# Mutational analysis of a minibinder against CopZ

The target was the copper chaperone CopZ.

Target sequence: MEKVMMKLSGMTCPSCLSKIEKAVGSLDGTDQIKVLFNAGKLKFTLDPDKTKTVDVKTAIEKMGYEVQEIKEKELN

Starting binder sequence: SKQAIADVADVVVFELPKEVIESGKVDDKLIDFTAKVIAENGVPPPDAGGSPEAAAKHPKFRKEVAEVLQPVLKEAAKES

Modelled complex:
């Protein structure tokens, strides 16, 4: 399991929060999804055997947001 | 706002060493750093006129930052 933080651009309205949560939550192996709207960040846990960080990035970019930075931590 | 401070505090805590998170201690260094990051993210305290350094010195803002950091650290310790 990994903990991931992504810096997003283009997250300008409150409705973005629910859309991002839904899109990331639809991917297999994501959990503990939190949109830190006032910081422009997205935090979640990930099972790397089910979904890769790059696949989450791709899903977000398909929505029209830019992923500017990614930080990852191992949860063990 | 309190939610804005909480969002930035969550980002700061994410990057802390595991031992600091597990200690649950909100010291002056953490408050200083968090207050500066909040100001840099466009969430300035009232009457902070210019710089992140000025915001970090504001006593009422520092108290609010400290109050927000405590529950964020507790939650992070649960995850680690």
């Amino acid at each position: 399991m990994e903990k991931v933080m992504m810096k997003l651009s283009g997250m300008t309205c409150p409705s973005c929060l629910s859309k991002i949560e839904k899109a990331v939550g639809s991917l297999d192996g994501t959990d503990q999804i939190k949109v830190l709207f006032n910081a422009g960040k997205l935090k979640f846990t990930l099972d790397p055997d089910k979904t890769k960080t790059v696949d989450v990035k791709t899903a977000i970019e398909k929505m029209g947001y830019e992923v500017q930075e990614i930080k990852e931590k191992e949860l063990n | 706002s309190k939610q804005a401070i909480a969002d930035v505090a969550d980002v700061v805590v994410f990057e802390l060493p595991k031992e600091v998170i597990e200690s649950g201690k909100v010291d002056d260094k953490l408050i200083d750093f968090t207050a500066k990051v909040i100001a840099e993210n466009g969430v300035p305290p009232p009457d902070a006129g210019g710089s992140p350094e000025a915001a970090a010195k504001h006593p009422k803002f520092r108290k609010e930052v400290a109050e927000v950091l405590q529950p964020v650290l507790k939650e992070a310790a649960k995850e680690s």

All structures and mutational effects described here were computed rather than measured.

## Round 1: Val8Pro

Val8, in the binder's first helix, only grazed target Ala39. Set against the starting design, which served as the first reference, Val8Pro had far inferior predicted binding. No reliable complex emerged, possibly because proline disrupted the helix facing the target.

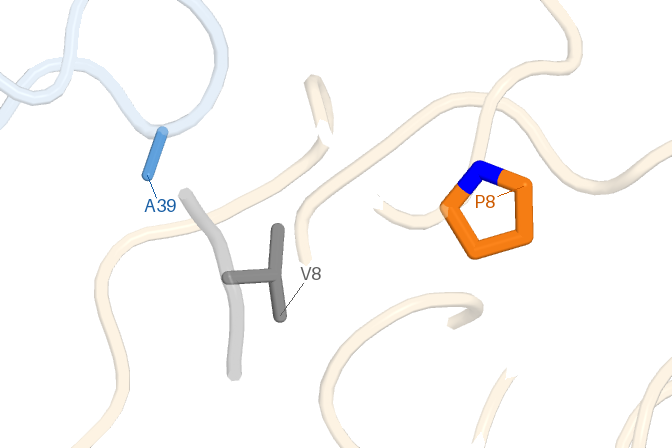
Val8Pro overlaid on the reference pose near target Ala39, with the old side chain gray, the new one orange and the target blue. Dashes in these pictures mark polar contacts in a single prediction; a bond that most other predictions lack is treated as absent in the text.

## Round 2: Asp7Thr+Glu15Tyr

Binder Asp7 lay against target Leu36 and hydrogen-bonded to the Phe37 and Asn38 backbone and the Asn38 side chain, while binder Glu15 formed a salt bridge with target Lys71. Introducing Asp7Thr+Glu15Tyr brought a steep decline in predicted binding. The binder could not be placed with confidence, and losing either carboxylate may have been responsible.

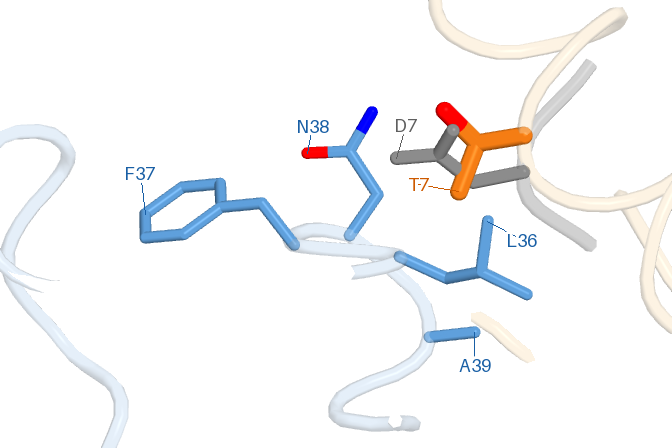
Asp7Thr with target Leu36, Phe37, Asn38 and Ala39.

## Round 3: Gln3Trp+Leu16Trp

Binder Gln3 brushed target Asn38, and binder Leu16 made a backbone hydrogen bond to target Lys73. After Gln3Trp+Leu16Trp, the modelled interface was plausibly much less stable. No dependable pose remained to show which bulky ring was poorly accommodated.

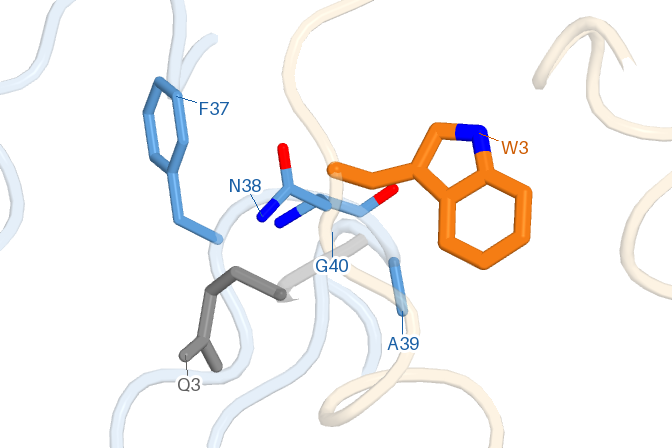
Gln3Trp overlaid on the reference pose near target Phe37 to Gly40.

## Round 4: Phe14Trp+Ile38Ala

Binder Phe14 rested on target strand residues Lys3, Val4, Met5, Lys43, Lys71 and Lys73, with a backbone hydrogen bond to Lys73; binder Ile38 had no persistent target contact. According to the model, Phe14Trp+Ile38Ala likely enhanced binding, and it became the reference.

Trp14 kept this packing, except against Lys43, and its backbone hydrogen bond now went to target Lys3. Binder Glu15 replaced Leu16 in bonding to Lys73, and binder Glu79 lost a salt bridge to Lys3. The larger indole may have better covered the methionine and the lysines' hydrocarbon stems.

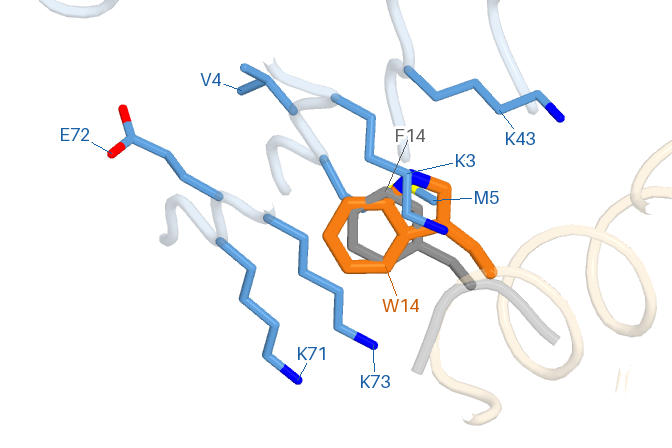
Phe14Trp with target Lys3 to Met5, Lys43 and Lys71 to Lys73.

## Round 5: Trp14Phe

Trp14Phe reverted the binder residue covering target Met5 and its neighbouring lysines, leaving Ala38 in place. Its predicted binding was inferior to that of the reference. Phenylalanine touched the same residues, but the backbone hydrogen bond returned from target Lys3 to Lys73. This isolated a benefit of tryptophan, which was retained.

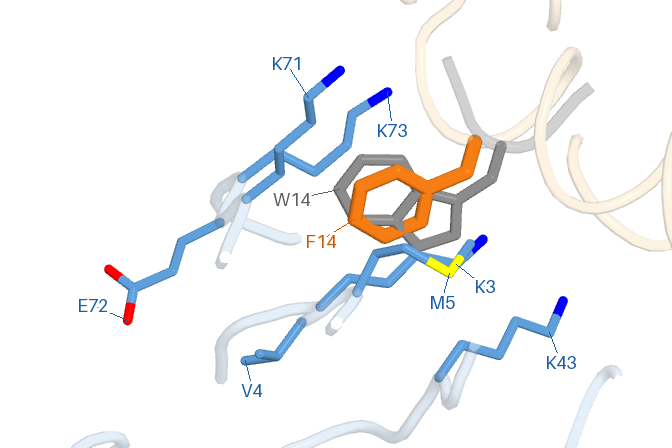
Trp14Phe with target Lys3 to Met5, Lys43 and Lys71 to Lys73.

## Round 6: Asp10Glu+Trp14Asp

Binder Asp10 touched target Leu36 and formed salt bridges with Lys34 and Lys43, while Trp14 covered the target's Met5 patch. Introducing Asp10Glu+Trp14Asp caused a large fall in predicted binding.

Glu10 preserved both bridges, and Asp14 paired with target Lys3 and Lys43. However, Asp14 packed only against Met5, and binder Glu15 lost its backbone hydrogen bond to Lys73. Charge pairing apparently could not replace broad aromatic packing.

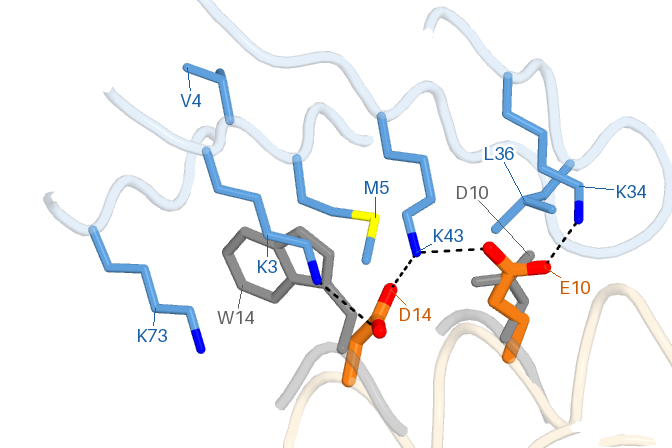
Asp10Glu+Trp14Asp with target residues including Lys3, Met5, Lys34, Leu36 and Lys43.

## Round 7: Asp7Tyr

Binder Asp7 hydrogen-bonded to target Phe37 and Asn38. The computed interface after Asp7Tyr was plausibly far less stable, and no convincing pose was found. A compact carboxylate suits the exposed backbone amides at the start of a helix, an arrangement tyrosine probably could not reproduce.

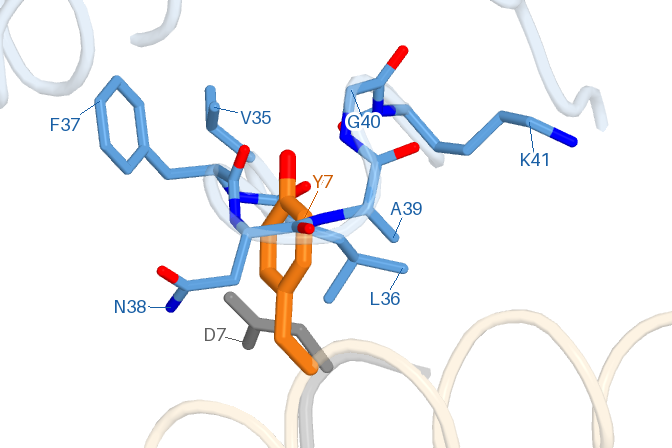
Asp7Tyr overlaid on the reference pose near target Val35 to Lys41.

## Round 8: Trp14Tyr+Glu15Gln

Binder Trp14 lay over target Met5, and binder Glu15 engaged target Lys71 and Lys73. The model indicated that Trp14Tyr+Glu15Gln likely diminished binding greatly. The binder's placement became uncertain, perhaps because a smaller ring coincided with the loss of a complementary charge.

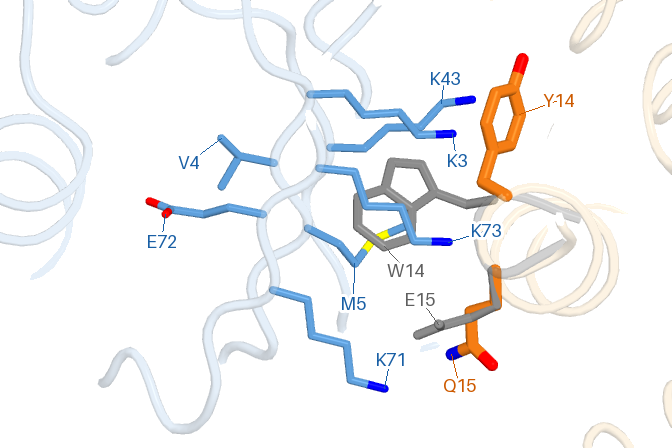
Trp14Tyr+Glu15Gln overlaid on the reference pose near target Lys3, Met5, Lys71 and Lys73.

## Round 9: Trp14Phe+Glu79Gln

Binder Trp14 packed broadly around target Met5, whereas binder Glu79 scarcely reached target Gln32 and Lys43. Compared with the reference, Trp14Phe+Glu79Gln was far inferior in predicted binding and gave no reliable complex. Trp14Phe alone had cost less, suggesting that Glu79's charge mattered near this lysine-rich surface.

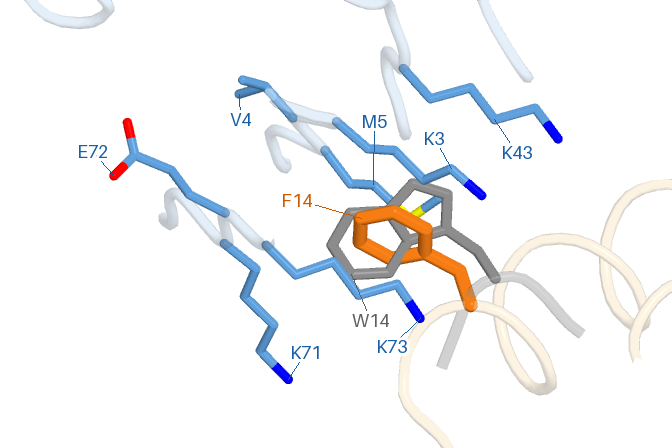
Trp14Phe with target Lys3 to Met5, Lys43 and Lys71 to Lys73.

## Round 10: Asp10Trp

Binder Asp10 paired with target Lys34 and Lys43 beside Leu36. Introducing Asp10Trp improved predicted binding, and the mutation was carried forward.

Trp10 gave up the salt bridges but packed against all three residues. Binder Glu15 also gained a salt bridge to target Lys73, and binder Glu79 settled against target Gln32. Covering leucine and the lysine stems was probably worth more than the ion pairs, which must compete with water.

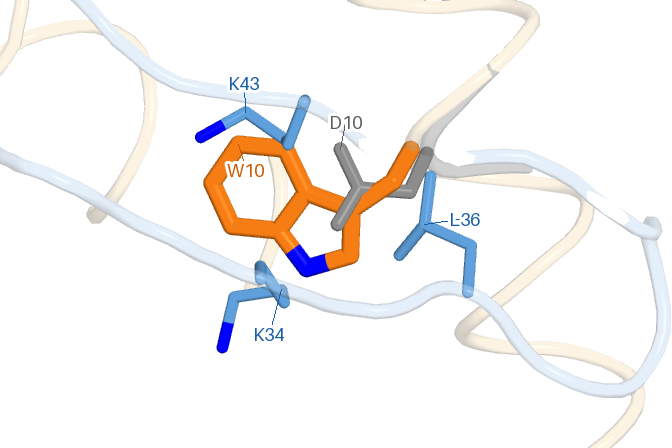
Asp10Trp with target Lys34, Leu36 and Lys43.

## Round 11: Asp32Thr+Phe33Lys

Asp32 and Phe33, in the binder's third helix, made no lasting target contact. After Asp32Thr+Phe33Lys, the modelled interface was plausibly more stable, and this variant became the reference. Neither new residue engaged the target consistently, so the contacts did not explain the gain.

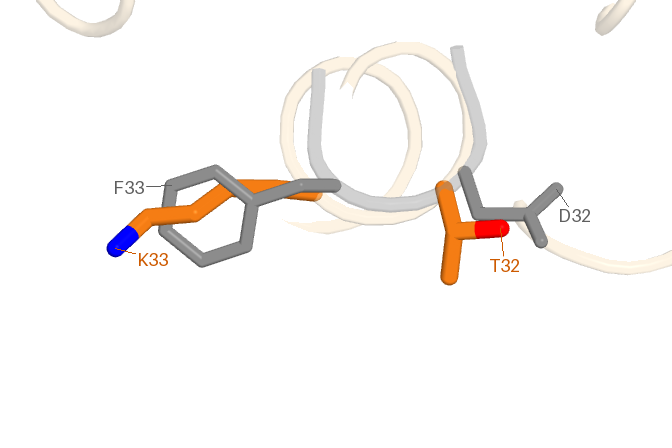
Asp32Thr+Phe33Lys, with no target residue near enough to be drawn.

## Round 12: Val11Phe+Trp14Pro

Binder Val11 sat against target Lys41, and binder Trp14 against the Met5 patch. By the model's account, Val11Phe+Trp14Pro likely weakened binding severely. No trustworthy pose resulted. Proline removed the indole and may have distorted the helix, while phenylalanine may have crowded Lys41.

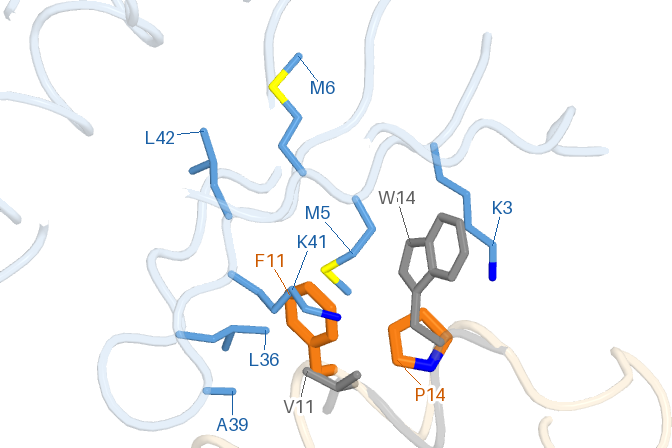
Val11Phe+Trp14Pro overlaid on the reference pose near target Lys3, Met5, Leu36 and Lys41.

## Round 13: Asp7Trp+Glu75Tyr

Binder Asp7 bonded to target Phe37 and Asn38, and binder Glu75 lightly touched target Lys34. Against the reference, Asp7Trp+Glu75Tyr showed far inferior predicted binding, with no well-defined complex. Given round 7, losing the aspartate's hydrogen bonds may have been sufficient.

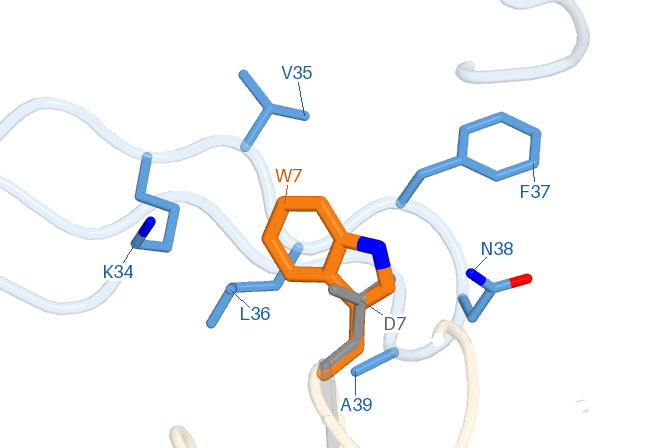
Asp7Trp overlaid on the reference pose near target Lys34 to Ala39.

## Round 14: Val11Glu+Trp14Val

Binder Val11 and Trp14 contacted target Lys41 and the Met5 patch, respectively. Introducing Val11Glu+Trp14Val produced a sharp decline in predicted binding and left the pose unresolved. Valine was probably too small to replace the indole, although the glutamate's effect could not be separated.

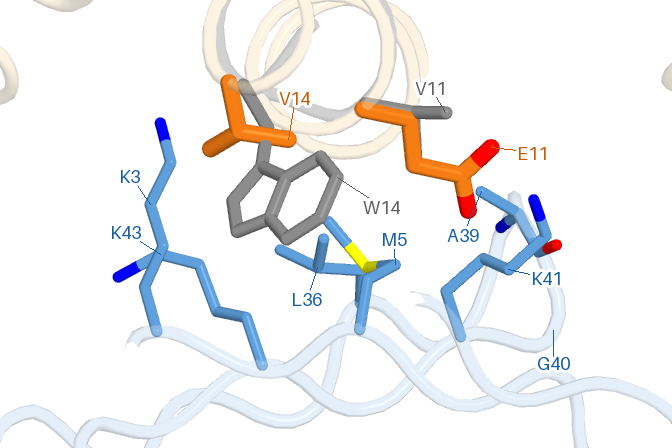
Val11Glu+Trp14Val overlaid on the reference pose near target Lys3, Met5, Lys41 and Lys43.

## Round 15: Glu75Arg

Glu75, in the binder's fifth helix, made only marginal contact with target Lys34. The computed interface after Glu75Arg was plausibly much less stable. No clear binding mode emerged, possibly because the reversed charge repelled the target's lysines.

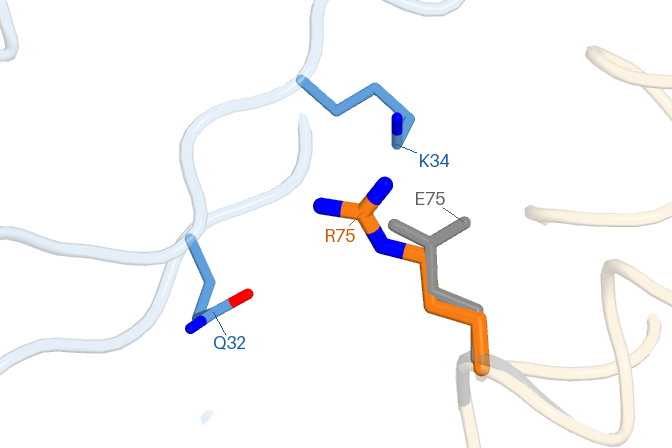
Glu75Arg overlaid on the reference pose near target Gln32 and Lys34.

## Round 16: Trp14Asp+Glu79His

Binder Trp14 covered the Met5 patch, while binder Glu79 now touched target Gln32 and formed a salt bridge with Lys43. The model suggested that Trp14Asp+Glu79His likely reduced binding drastically. The complex could not be modelled confidently, consistent with losing both aromatic packing and a charge pair.

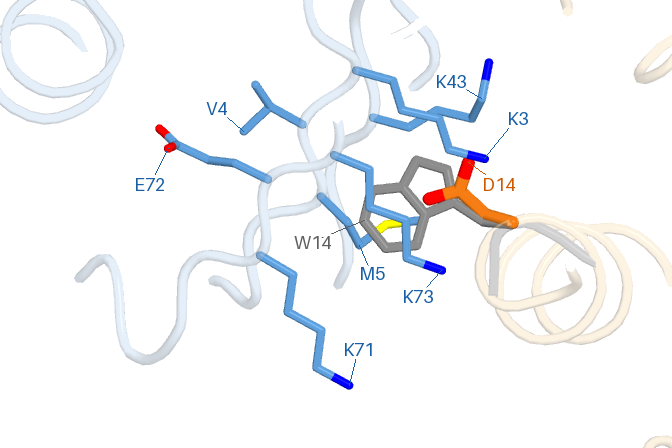
Trp14Asp overlaid on the reference pose near target Lys3, Met5, Lys43 and Lys73.

## The final design and what the predictions favored

The best design was the round 11 variant, carrying Asp10Trp+Phe14Trp+Asp32Thr+Phe33Lys+Ile38Ala. Its interface was confidently modelled, and its predicted binding was far better than that of the starting design.

Final binder sequence: SKQAIADVAWVVVWELPKEVIESGKVDDKLITKTAKVAAENGVPPPDAGGSPEAAAKHPKFRKEVAEVLQPVLKEAAKES

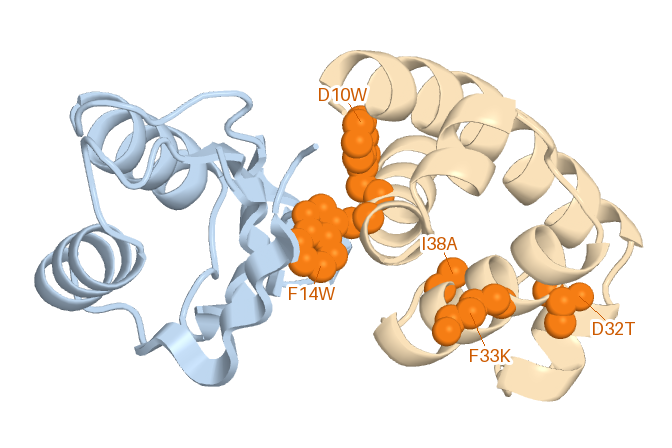
The final complex, with the target pale blue, the binder pale orange and side chains differing from the start as orange spheres.

The binder's first helix carried most of the interface. The predictions favored tryptophan at position 10, over target Lys34, Leu36 and Lys43, and at position 14, over target Met5 and the surrounding lysines. Despite the positive charge of both patches, broad rings appeared to suit them better than aspartate. At position 7 they favored aspartate, hydrogen-bonded to target Phe37 and Asn38.

Acidic residues at binder positions 15, 75 and 79 appeared to complement the target's lysines, although only Glu75 was tested alone. Binder Val11, against target Lys41, was likewise never changed in isolation, and the contributions of Thr32, Lys33 and Ala38 remained unexplained. The predictions argued against proline in the first helix, replacing Asp7, shrinking Trp14, and neutralizing or reversing the flanking negative charges.